The starting design was a 63-residue helical minibinder that could not be placed with confidence on its target, an HTH cro/C1-type domain-containing protein. Every structure and binding outcome described here was computed, not measured.

Target sequence: MEKLKNVHPGEILLEEFLRPMNISQNGLARAIGVSPRRINEIVLGKRAITADTALRLAKALGTSVQFWMGLQDEYDLREAQGIIASQLDSIQRLAA

Starting design: MKTPIELFQEFKSKYKERIKKAKNLEELKEILDEIVEKIEKEGVPVSKLMYKFFLQILLRIAQ

Here is the predicted structure of the unmutated complex.
């Protein structure tokens, strides 16, 4: 099966919200009370969206919190699966 | 109102067997096109970036 680049939730934040809404990263940071560095690192794919950030983004951008947490979970799952695939193959379901 | 990813997760559960049986990217795109059609019928548009994100999820499941 072909492999695709793992899309970080920060790309979605930038391309689906900030750009269309004409909101700067600094503007977002001020609106949700976090440092501009946190927003920049998320947009660059260097920082995860934590629950704290997801709550703030959901409030400011009019999404559910689950939107942001779901995006982050799927990113993390794909990253982890790529790293530990062989270890996963050796794990057996525990008997009840 | 549900988000695109919430709807994707709901509809994806109905395609679990087809996803695992998919033999190539083309078959996964066919499945995703069906899921996206259902999402858009709910009034929620799916952007190109979200489509790409959903396709990555299907690839992960199919591996």
């Amino acid at each position: 099966m072909e492999k695709l680049k793992n899309v970080h939730p920060g790309e979605i934040l930038l391309e689906e919200f900030l750009r269309p809404m004409n909101i700067s990263q600094n503007g977002l940071a001020r609106a949700i009370g976090v440092s501009p560095r946190r927003i920049n690192e998320i947009v660059l794919g260097k920082r995860a969206i934590t629950a704290d950030t997801a709550l703030r983004l959901a409030k400011a951008l009019g999404t559910s919190v689950q939107f942001w947490m779901g995006l982050q979970d799927e990113y993390d799952l794909r990253e982890a699966q790529g790293i530990i695939a062989s270890q996963l193959d050796s794990i057996q379901r525990l008997a009840a | 109102m549900k988000t695109p990813i919430e709807l994707f997760q709901e509809f994806k559960s109905k395609y679990k067997e087809r996803i695992k049986k998919a033999k190539n990217l083309e078959e996964l795109k066919e499945i995703l096109d069906e899921i996206v059609e259902k999402i858009e019928k709910e009034g929620v548009p799916v952007s190109k970036l979200m489509y790409k994100f959903f396709l990555q999820i299907l690839l992960r499941i199919a591996q």

## Trial 1: T3D+I5M+I57V

T3D+I5M+I57V strengthened the modelled interaction and became the running best. The binder now adopted a defined position. Its loop residue D3 hydrogen-bonded to target S64 and touched F67, while M5, in helix 1, lay across target F67, G70 and L71, a nonpolar patch suited to a flexible hydrophobic side chain. In helix 3, V57 rested against target E74. No single mutation could be credited.

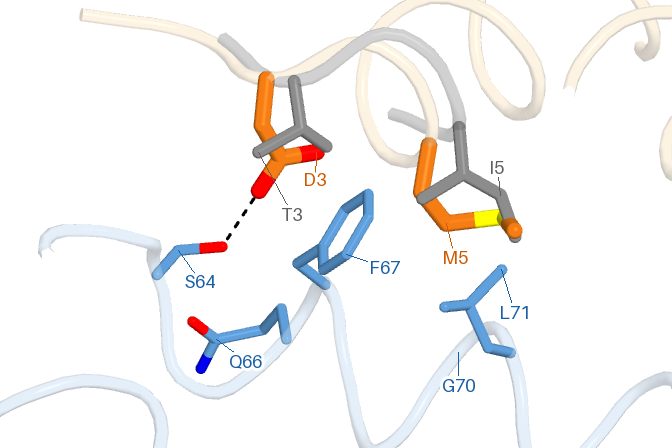
I5M and T3D beside target S64, F67, G70 and L71, with old side chains gray, new ones orange and target residues blue. The close-ups each come from a single predicted structure, whose polar contacts are dashed; the text follows the consensus of the predictions, so the two can differ.

## Trial 2: K23H

K23H was predicted to be neutral and was not kept. Lysine and histidine alike only grazed target M1 from this loop position, and small contact shifts elsewhere had no evident net effect.

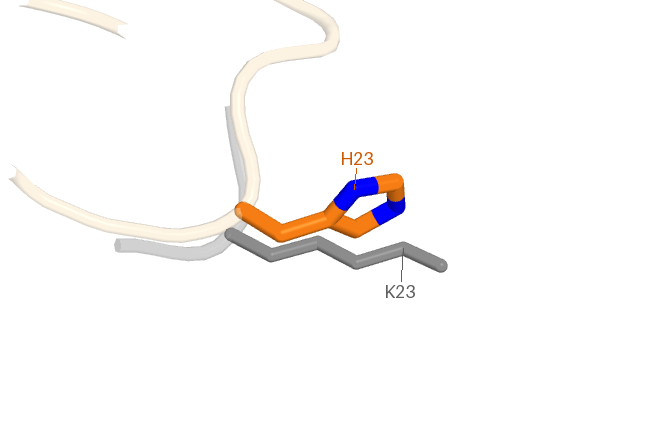
K23H, with no target residue near enough to be drawn.

## Trial 3: L59Q

Predicted affinity increased with L59Q, which was carried forward. The helix 3 leucine had made nonpolar contact with target M1 and L4. Glutamine preserved this, reached target K3, and added hydrogen bonds to R78 and the backbone of E2 and L4. Its amide both donates and accepts hydrogen bonds, which probably suited the accessible backbone of the target's N-terminal loop.

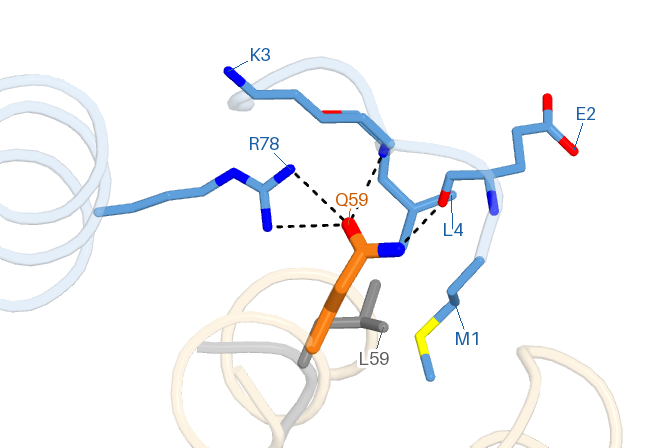
L59Q beside target M1, E2, K3, L4 and R78.

## Trial 4: L49R+R60S

L49R+R60S was predicted to be strongly deleterious, and the binder could no longer be placed reliably. In the running best, these residues held opposite ends of helix 3. L49 nestled among target E11, I12, E15 and E16, while R60 formed a salt bridge with target E74 and lay along L77, R78 and Q81. Disturbing either end could have caused the decline.

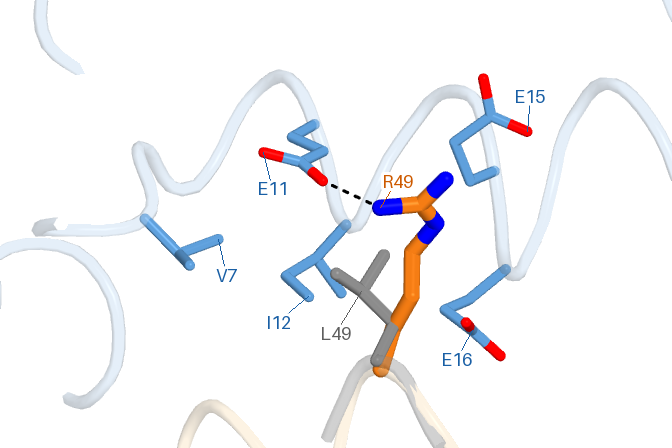
L49R among target V7, E11, I12, E15 and E16.

## Trial 5: Q59E

With Q59E, the modelled interaction got weaker, so glutamine stayed. Glutamate formed a salt bridge with target R78 but lost the hydrogen bonds to the E2 and L4 backbone, along with contact to M1 and K3. Because the two side chains are similar in shape, the result suggested that donating a hydrogen bond mattered more here than pairing charges.

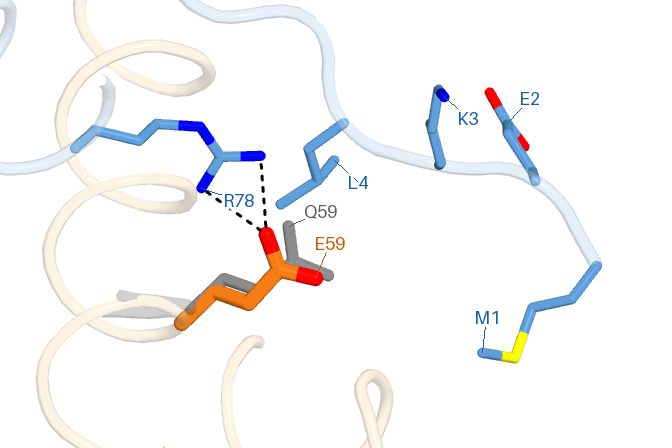
Q59E near target M1, E2, K3, L4 and R78.

## Trial 6: L28K+L49F+Q56Y

Predicted affinity fell sharply with L28K+L49F+Q56Y, leaving no dependable binding position. In the running best, L28 of helix 2 touched target M1, and L49 sat by target I12. Q56, in helix 3, fitted among target L4, N6, V7 and R78, hydrogen-bonding to N6 and the V7 backbone. The new charge or either aromatic ring may have been incompatible with these sites.

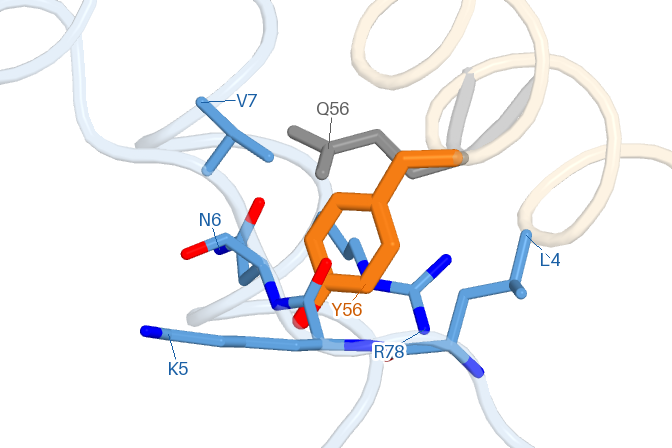
Q56Y laid onto the earlier design's pose, beside target L4, N6, V7 and R78.

## Trial 7: Q9E+R60E

Q9E+R60E made the modelled interaction much weaker, and the binder's placement became uncertain. Both original residues had engaged target E74, Q9 through a hydrogen bond from helix 1 and R60 through its salt bridge. Surrounding that carboxylate with more negative charge plausibly turned attraction into repulsion.

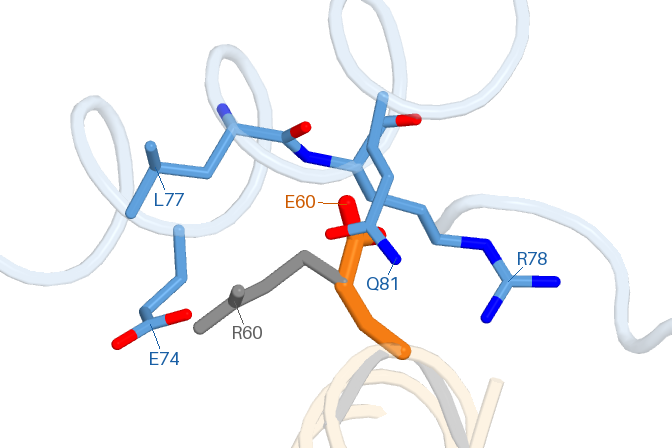
R60E superimposed on the earlier design's pose, with target E74, L77, R78 and Q81.

## Trial 8: D3A+M5R

D3A+M5R caused a large decrease in predicted affinity. Alanine lost the hydrogen bond to target S64 and made no lasting contact, while arginine stayed against target G70 but left F67. The bond between binder Q9 and target E74 also disappeared. A charged residue was probably ill suited to the nonpolar patch, although the two effects were not separated.

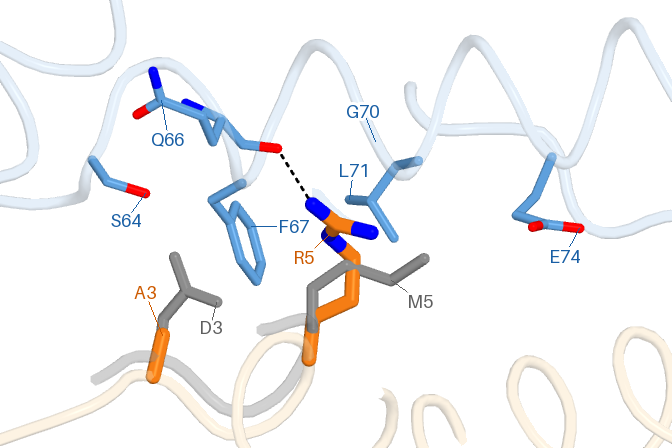
M5R and D3A near target S64, F67, G70, L71 and E74.

## Trial 9: E6Q+N24T

E6Q+N24T was predicted to be beneficial, and both mutations entered the running best. Position 6, in helix 1, had no persistent target contact before or after, and loop position 24 only brushed target M1 in either form. The contacts did not explain the gain.

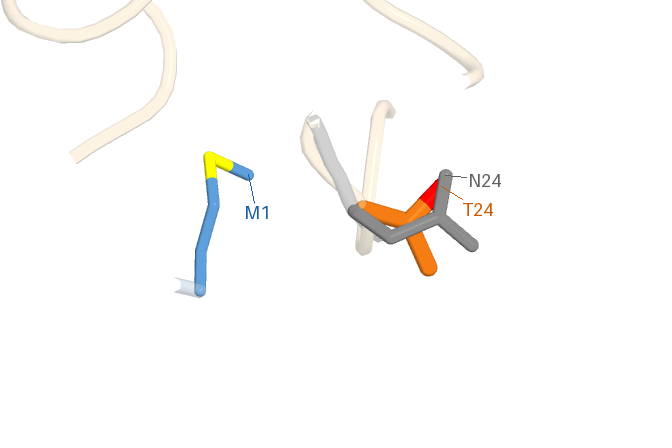
N24T beside target M1.

## Trial 10: P4I+K48P

The modelled interaction got stronger with P4I+K48P, and the pair was retained. Isoleucine lay against target F67, as proline had, while neither residue at position 48 engaged the target steadily. Nearby, binder M5 regained contact with target L71, and binder D3 drew away from F67. Both mutations lay near helix starts, so a subtle change in helix seating was possible, but neither was tested alone.

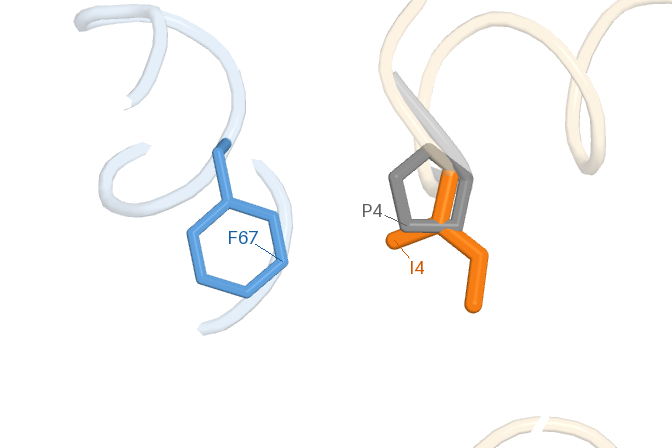
P4I next to target F67.

## Trial 11: Q9R+K23S+L28M

Q9R+K23S+L28M was predicted to be highly deleterious. Arginine gave up the hydrogen bond to target E74 and merely skimmed G70, whereas positions 23 and 28 met target M1 much as before. The lost bond was the most visible candidate cause, though not an isolated one. A positive charge near E74 did not guarantee a salt bridge.

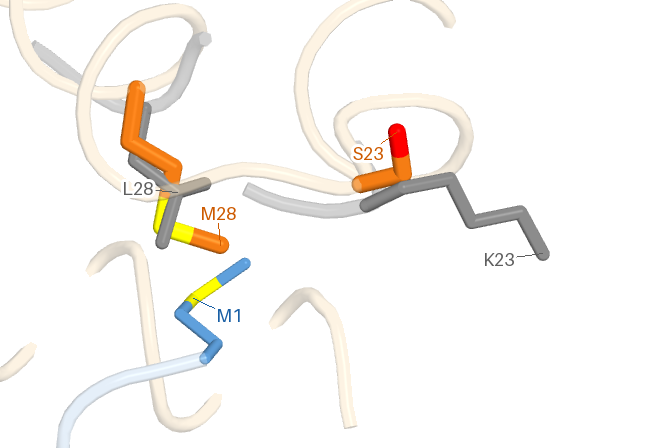
L28M and K23S with target M1.

## Trial 12: M5F+Q56Y

Predicted affinity dropped steeply with M5F+Q56Y. Phenylalanine kept the methionine's contacts and extended to target E74, which lost its hydrogen bond to binder Q9. Tyrosine lay along target L4, K5 and N6 but made none of Q56's hydrogen bonds. Added aromatic bulk apparently did not compensate for the lost polar interactions, and either mutation could have contributed.

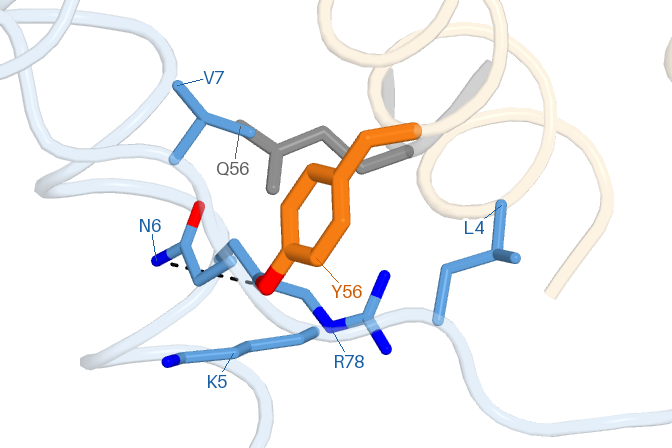
Q56Y alongside target L4, K5, N6, V7 and R78.

## Trial 13: M1P+I4V+Q59H

M1P+I4V+Q59H weakened the modelled interaction. Binder position 1 remained without a stable contact, and valine still touched target F67. Histidine preserved the hydrogen bonds to target R78 and the E2 backbone but lost the one to the L4 backbone. This fitted a preference for glutamine at 59, without excluding an effect of the other mutations.

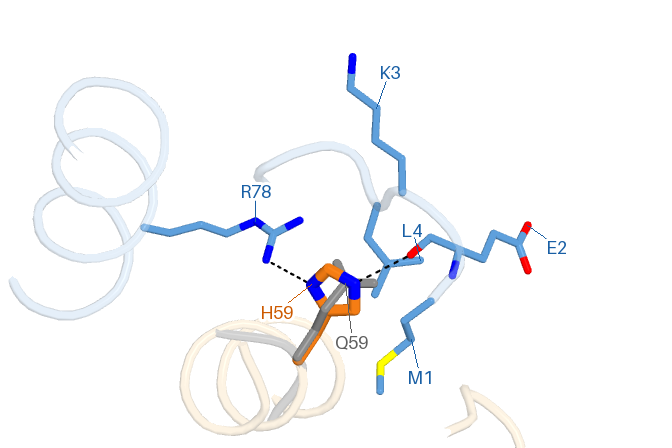
Q59H facing target M1, E2, L4 and R78.

## Trial 14: L49Y

On its own, L49Y greatly decreased predicted affinity. Tyrosine retained target E15 and E16 but lost E11 and I12. Along helix 3, F53 also lost target I12 and Q56 lost target N6, and new contacts, including a salt bridge from binder K52 to target E11, did not compensate. The larger ring probably shifted the helix, consistent with the declines in the combinations containing L49R or L49F.

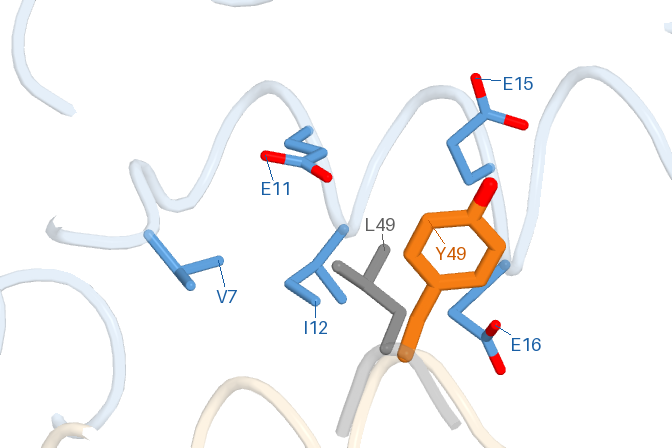
L49Y amid target V7, E11, I12, E15 and E16.

## Trial 15: R60E

R60E alone was predicted to be severely deleterious. Glutamate formed a salt bridge with target R78 and a hydrogen bond to Q81, but lost the E74 salt bridge and the contact with L77. One ion pair evidently did not replace another, perhaps because glutamate is shorter and would repel E74.

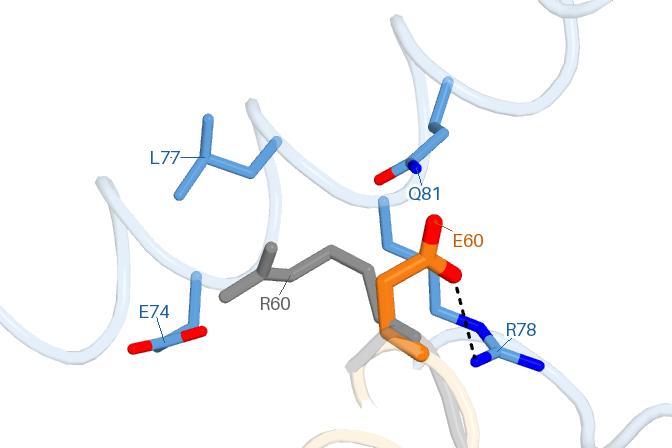
R60E beside target E74, L77, R78 and Q81.

## Trial 16: L25M

L25M lowered predicted affinity and was not adopted. This helix 2 residue kept its contact with target L4 and gained M1, but binder Q9 lost its hydrogen bond to target E74. That indirect loss may have outweighed the added contact.

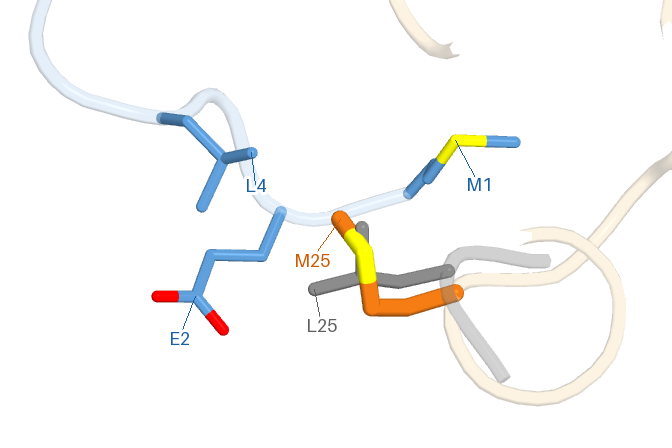
L25M near target M1, E2 and L4.

## The final design and the target's preferences

The overall best design came from trial 10 and carried T3D+P4I+I5M+E6Q+N24T+K48P+I57V+L59Q. Its interface was modelled with confidence, and its predicted interaction was far stronger than that of the starting design.

Final design: MKDIMQLFQEFKSKYKERIKKAKTLEELKEILDEIVEKIEKEGVPVSPLMYKFFLQVLQRIAQ

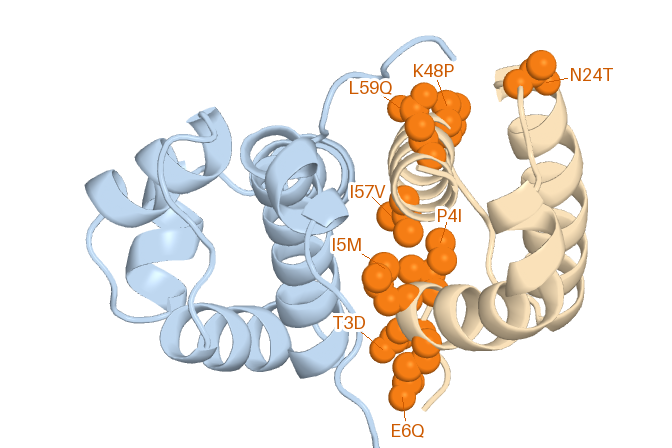
The final complex, with the target pale blue, the binder pale orange and side chains that differ from the start shown as orange spheres.

The predictions favored an interface carried mainly by binder helix 3. It used leucine at 49 against target I12 and the neighboring glutamates, glutamines at 56 and 59 to hydrogen-bond with the target's N-terminal loop, and arginine at 60 to pair with target E74. Binder F53 covered target V7, I12 and L71 but was never varied. On the helix 1 side, the favored residues were hydrophobic I4 and M5 against target F67, D3 bonded to target S64, and Q9 bonded to target E74, although these were tested only in combinations. In helix 2, leucines at 25 and 28 met target L4 and M1.

The predictions disfavored tyrosine at 49, glutamate at 59 or 60, and methionine at 25. With less certainty, because other mutations accompanied them, they also disfavored other bulky residues at 49, tyrosine at 56, and charged residues at 5 or 9. Preserving the hydrogen bonds around target E74 and the N-terminal loop generally fared better than trading them for extra bulk or a new salt bridge.